Mutations in a helical minibinder against a HicB family antitoxin

The target was a type II toxin-antitoxin system HicB family antitoxin from Phycisphaerae, possibly a single domain of it.

Target sequence: MRQRYHTIIRPEANGWFVGWVEEVPGTITSGKSLSECRDKLRRSLSLMIETYRDEARAGLTAGCIQESVEIDVDDANTHVVEPAHA

Starting binder sequence: SPREELRRLIEELMELLERRGRQIRRVIAKAPKIGDDEAEKILDELEMLARVDTVEKMREIREAKRRVIEELLQ

This is the structural model for those sequences.
């Protein structure tokens, strides 16, 4: 199952970067390069999503229906945002 | 009340996230002085704490939501 998340990476002092995932609190990360920050951010996202999924799945029983849903947000919120470069 | 507790927990989560961001930026500003390797170690810890503390707060929020629902259904 593929799911889309939106990340923000901001250049900081001394050539560092800080990033976070808009939809997932607690994913704040840092790196000495854009590439490093991006890689660390993907790891942080995976860890947090795995944790939240495990907690949600603790309630599963044999009768539960599991489905995927895809929604469109309006165009004002649909964006392709390029992070700033170091 | 359960609703007030829920609101307070949400505010605490927002404050936690802002505080972690400030701490991280503060360490980054000191990196030339303390060295990149030391800064990375400290940042790794702050980032891990942000994840752990957020998970803990989210659990508290979920429990507070459950109590609000129970009150509505009594």

Every structure and outcome described here was predicted by a model, and none was tested in the laboratory.

The first candidate introduced E47N into the starting binder, which served as the template, the best design so far. In the binder's second helix, E47 lay against target T29, hydrogen-bonded to the backbone and side chain of target S30, and formed a salt bridge with target K40. Following E47N, the binder was predicted to bind more weakly. Asparagine hydrogen-bonded to target T29 and S30, while target K40 paired with binder E40 instead. The shorter, neutral amide probably could not replace a carboxylate that served both strand and lysine.

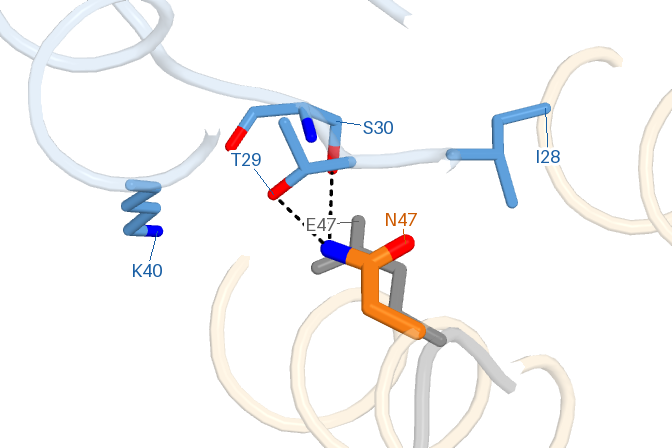
E47N beside target I28, T29, S30 and K40, with the old side chain gray, the new one orange and target residues blue. Dashes in these pictures mark polar contacts in a single prediction; the text goes by what most predictions agree on, which may be fewer bonds.

The next candidate carried D36T, in the second helix, where aspartate rested against target W16 and K32. In the model it performed like the template, which was retained. Threonine touched K32 but no longer W16, suggesting that neither the charge nor that ring contact was essential here.

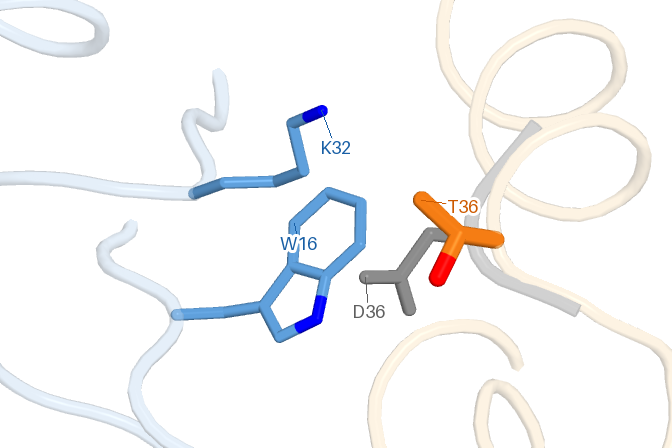
D36T with target W16 and K32.

E47Q was then combined with A50G. Binder E47 linked target S30 and K40, while A50, a turn further along, grazed target G26 and I28. The binder bearing both was predicted to engage the target far less tightly than the template, and no reliable bound arrangement emerged. Glutamine removed a charge and glycine tends to destabilize helices, so either could have contributed.

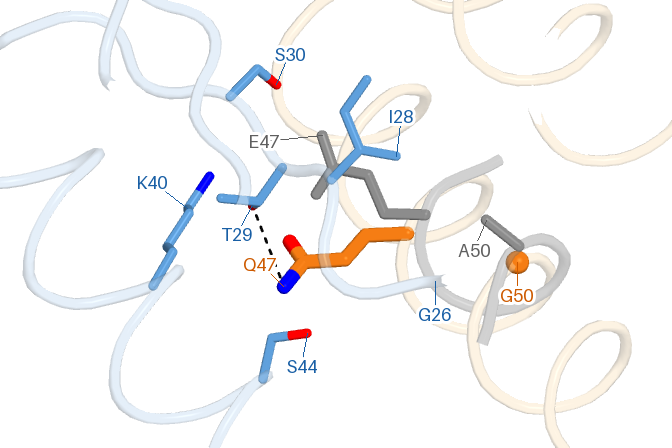
E47Q and A50G with target G26, I28, T29, S30, K40 and S44.

G21L changed a glycine in the first helix that only brushed target I28. Relative to the template, it seemed to favor complex formation in the model, and this candidate became the template. Leucine packed against target I28; elsewhere, binder R25 gained a salt bridge with target E12 and binder R51 reached target L47, while binder T54 lost touch with target M48. Leucine plausibly supplied both nonpolar contact and a steadier helix.

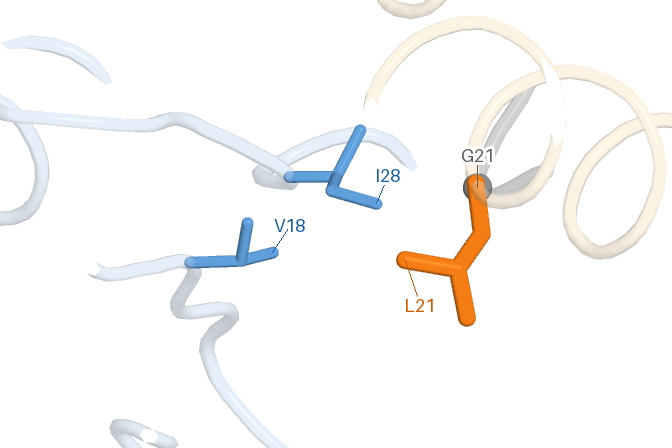
G21L with target V18 and I28.

I10K and A31T came together in the first helix. Binder I10 had no persistent target contact, and A31 lay against target W16. The pair probably bound better, according to the prediction, and both were carried forward. K10 stayed off the interface, whereas T31 kept the W16 contact and hydrogen-bonded to target N14. Binder T54 regained target M48, while binder A39 and R51 lost target W16 and L47, respectively. Threonine's hydroxyl and methyl would suit a polar loop beside an aromatic ring, but its effect was not separated from that of I10K.

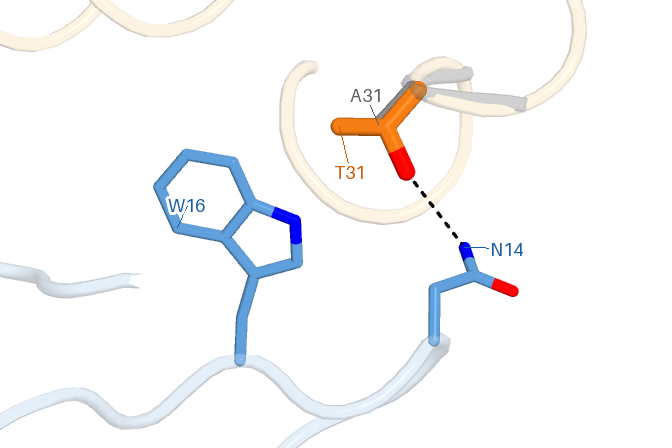
A31T with target N14 and W16.

The next candidate paired L21V with E40G. Binder L21 now only skimmed target V18 and I28, and binder E40, in the second helix, formed a salt bridge with target K32 close to the like-charged target E36. Following these mutations, predicted binding was much weaker, and the binder could not be placed with certainty. Losing the salt bridge may have mattered, and both replacements also favor helices less than the residues they displaced.

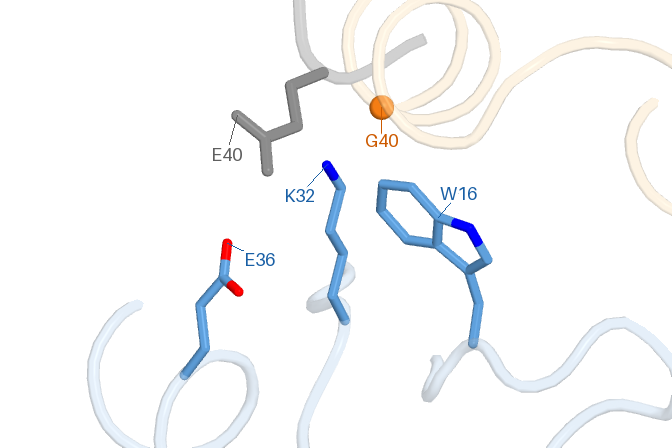
E40G with target W16, K32 and E36.

P32E and R51L altered one position in each helix: binder P32 touched target N14, and binder R51 lay against target M48. When assessed computationally, the candidate underperformed the template. E32 still met N14, and L51 contacted target L47 as well as M48. These contacts did not explain the decline, although the shift toward negative charge or the loss of proline's rigidity might have.

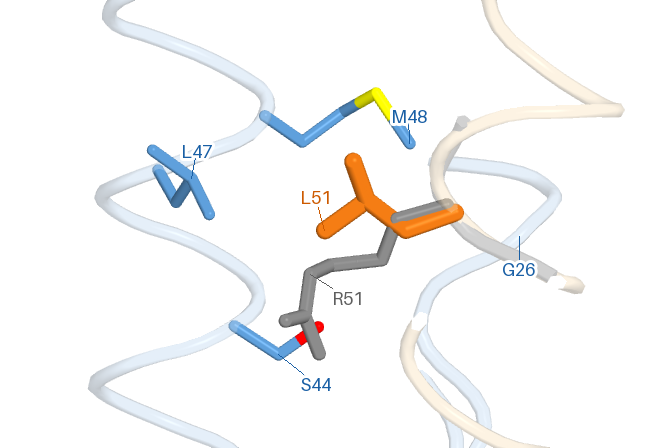
R51L with target G26, S44, L47 and M48.

A29G was tried with D44E. In the first helix, A29 made only glancing contact with target N14; in the second, D44 formed a salt bridge with target K40. The binder bearing this pair was expected to engage the target far less tightly than the template, and its position became uncertain. Glutamate preserved the charge, so its extra length, a helix loosened by glycine, or both may have been responsible.

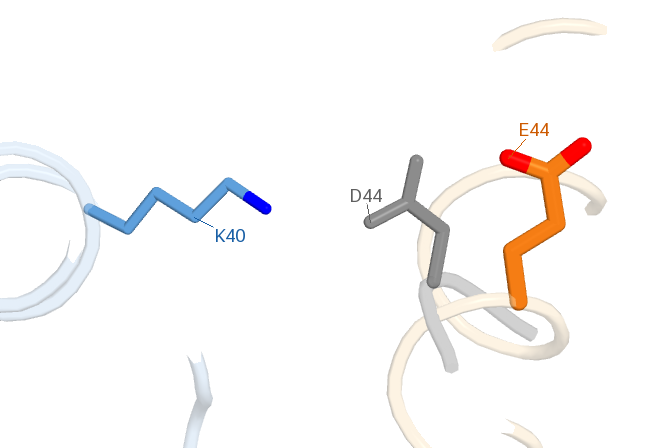
D44E with target K40.

T54S changed a second-helix threonine nestled against target P25, G26 and M48. Relative to the template, it seemed to strongly disfavor complex formation, and the model found no dependable binding mode. Serine keeps the hydroxyl but lacks the methyl group, which probably filled the space between the target's loop and methionine.

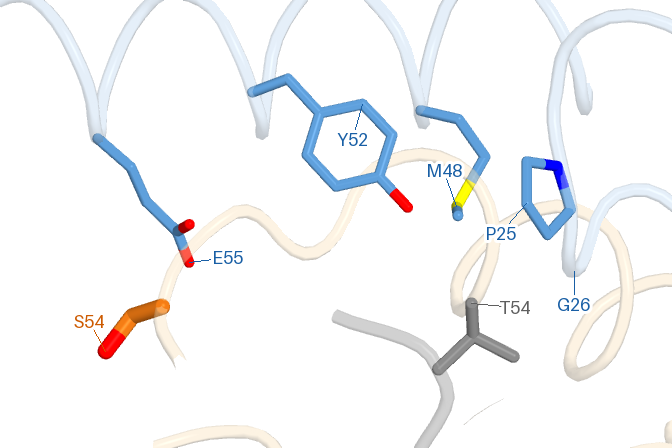
T54S, overlaid on the template's pose, with target P25, G26, M48, Y52 and E55.

D36N replaced the binder aspartate lying against target W16 and K32 with its amide. By prediction, this candidate probably bound far worse than the template, and no convincing complex formed. Lost charge alone was a poor explanation, because neutral threonine had been tolerated here in the starting binder. The amide itself or the changed template may have mattered; the contacts left the cause open.

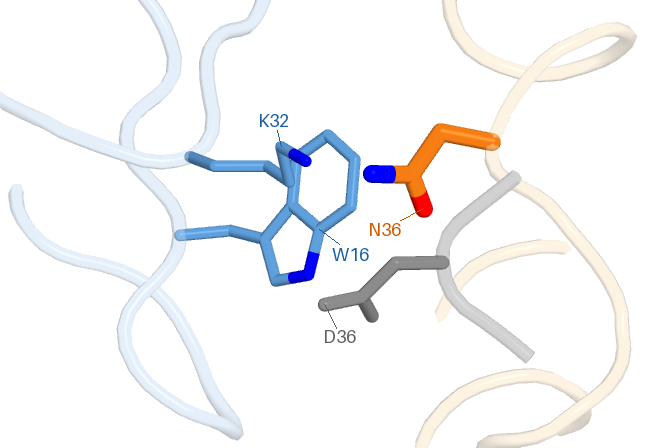
D36N, overlaid on the template's pose, with target W16 and K32.

A50Y and R62A both fell in the second helix, where A50 lightly touched target G26 and R62 formed a salt bridge with target E55. Following these mutations, the binder was predicted to bind much more weakly, with no well-defined placement. Tyrosine may have crowded the target loop, and alanine could not pair with E55, but the two effects could not be told apart.

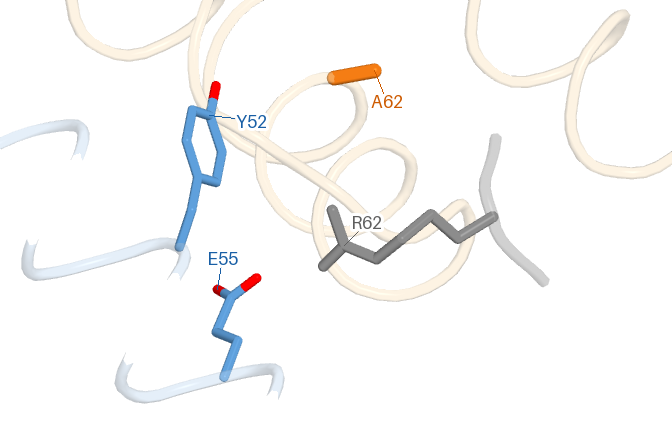
R62A, overlaid on the template's pose, with target Y52 and E55.

Another candidate combined T31A with T54S. Binder T31 hydrogen-bonded to target N14 and touched target W16, while T54 sat against target P25, G26 and M48. In the computed assessment it fell far short of the template and lacked a trustworthy bound structure. T54S alone had done the same, so the result said little about position 31.

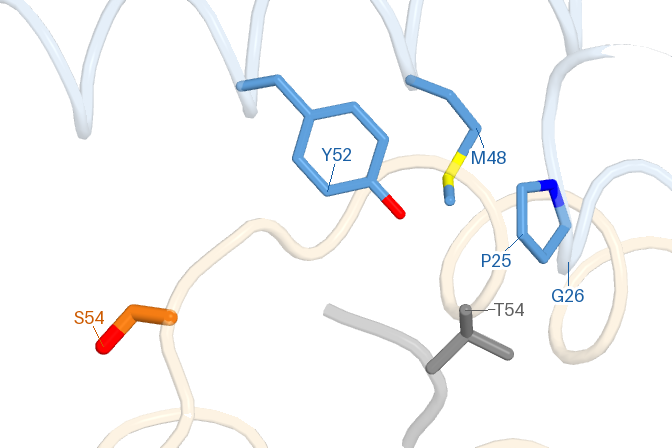
T54S, overlaid on the template's pose, with target P25, G26, M48 and Y52.

I24V and R25Y changed neighbors in the first helix. Binder I24 contacted target I28, and binder R25 lay along target E12 in a salt bridge. The binder bearing them was modelled to engage the target far less tightly than the template, without a clear docking position. Valine's shorter reach and tyrosine's lack of positive charge were both plausible causes.

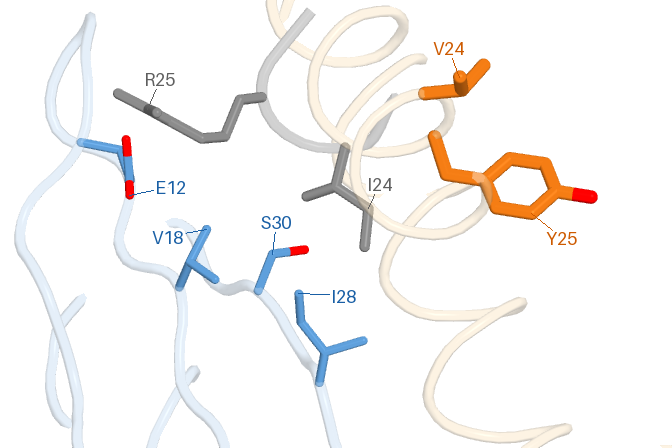
R25Y and I24V, overlaid on the template's pose, with target E12, V18, I28 and S30.

R25K was combined with E47M. Binder R25 paired with target E12, and binder E47 held target T29, S30 and K40. Relative to the template, the pair seemed to disfavor complex formation in the model. K25 touched E12 without a salt bridge and lay near the like-charged target R10. M47 rested against target T29 and K40 but lost the polar bonds. New contacts, binder E40 with target K40 and binder R51 with target L47, apparently did not make up for the losses at the mutated sites.

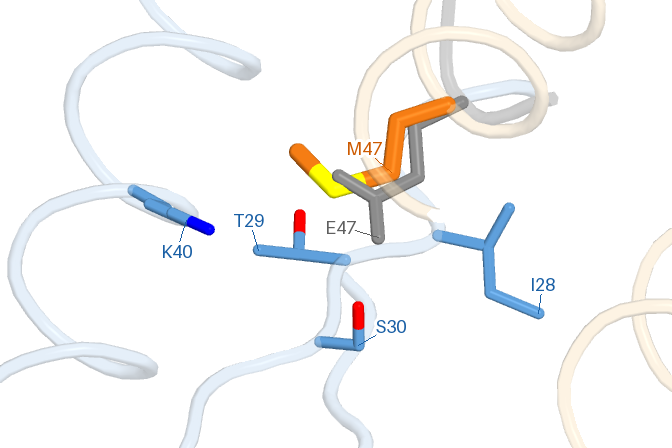
E47M with target I28, T29, S30 and K40.

The next candidate carried I28W and E47Q. In the first helix, binder I28 fitted against target E12, A13 and W16, with a backbone hydrogen bond to target N14; binder E47 bridged target S30 and K40. The prediction was that it probably bound worse than the template. W28 touched target W16 and S30 but left the E12 to N14 stretch, and Q47 kept only target T29. Binder R25 no longer lay along target E12, binder E40 switched its salt bridge from target K32 to K40, and binder L17 reached target I28. The large ring may have shifted the helix, compounding the loss of the carboxylate.

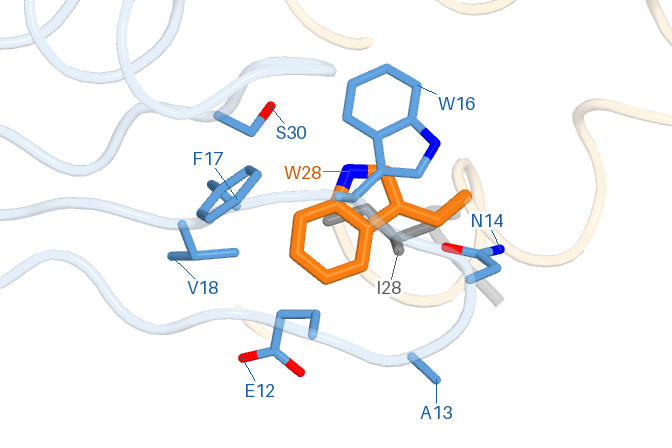
I28W with target E12, A13, N14, W16, F17, V18 and S30.

R51Y replaced the second-helix arginine resting on target M48. Following this mutation, the binder was predicted to bind more weakly. Tyrosine contacted target L47 and M48 and hydrogen-bonded to target T51, but binder T54 lost target M48. As with leucine here, added contact brought no advantage. Arginine's charge or flexibility may have been useful, though it made no salt bridge with the target.

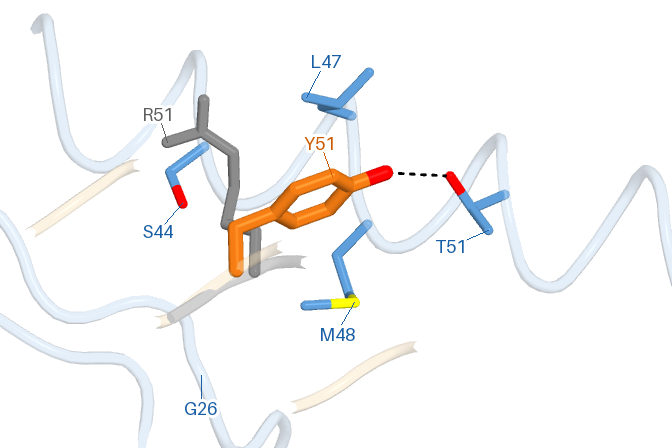
R51Y with target G26, S44, L47, M48 and T51.

D53E and I69A changed two second-helix residues, neither in lasting contact with the target. When assessed in the model, this candidate outperformed the template and replaced it. The new side chains also stayed off the interface, although binder E47 now packed against target S30. Glutamate and alanine favor helices more than aspartate and isoleucine do, so the benefit may have been indirect; neither mutation was tried alone.

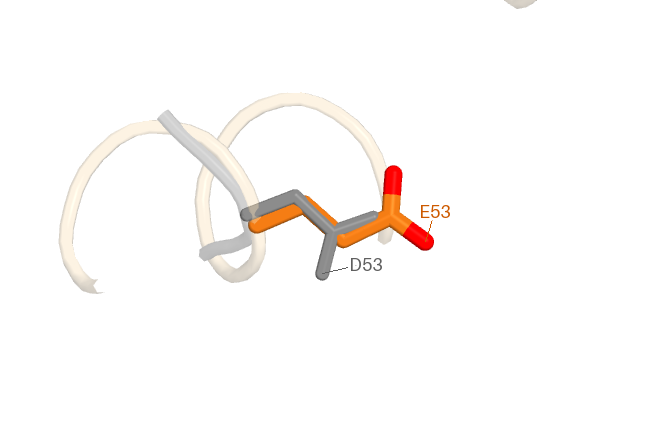
D53E, with no target residue near enough to be drawn.

That candidate was the best overall, carrying I10K, G21L, A31T, D53E and I69A. Its interface was modelled with confidence, and it was predicted to bind far better than the starting design.

Final binder sequence: SPREELRRLKEELMELLERRLRQIRRVIAKTPKIGDDEAEKILDELEMLARVETVEKMREIREAKRRVAEELLQ

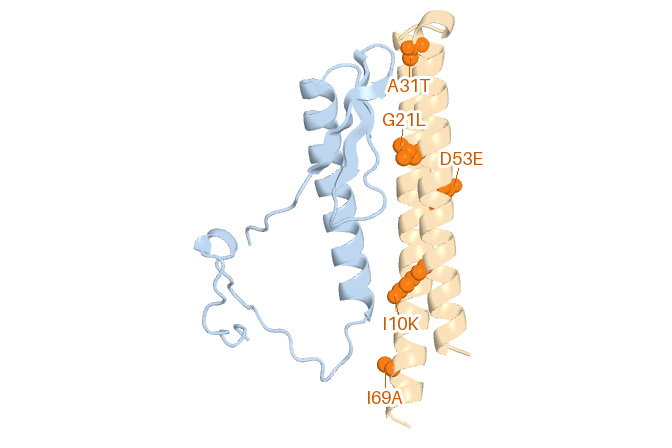
The final complex, with the target pale blue, the binder pale orange and side chains that differ from the start as orange spheres.

The predictions favored a binder with glutamate at 47 to link target S30 and K40, and threonine at 54 to fit against target P25, G26 and M48. Around target E12 to W16, they favored arginine at binder position 25, isoleucine at 28 and probably threonine at 31, with binder P32 and L43 adding packing. Leucine was preferred to glycine at 21, and binder I24 covered target I28. Binder E40 and D44 complemented the target's K32 and K40, and binder R59 and R62 its E55, while binder R51, V55 and M58 lay along the target helix from L47 to Y52. Many of these roles rested on contacts or paired mutations alone.

The predictions argued against neutral residues at binder position 47, serine at 54, tyrosine at 51 and asparagine at 36, where threonine was tolerated. Less directly, they discouraged new glycines in the helices, bulky rings at 25, 28 or 50, and leucine at 51. Overall, they favored preserving the charge pairs and close-fitting side chains while supporting the helices that present them.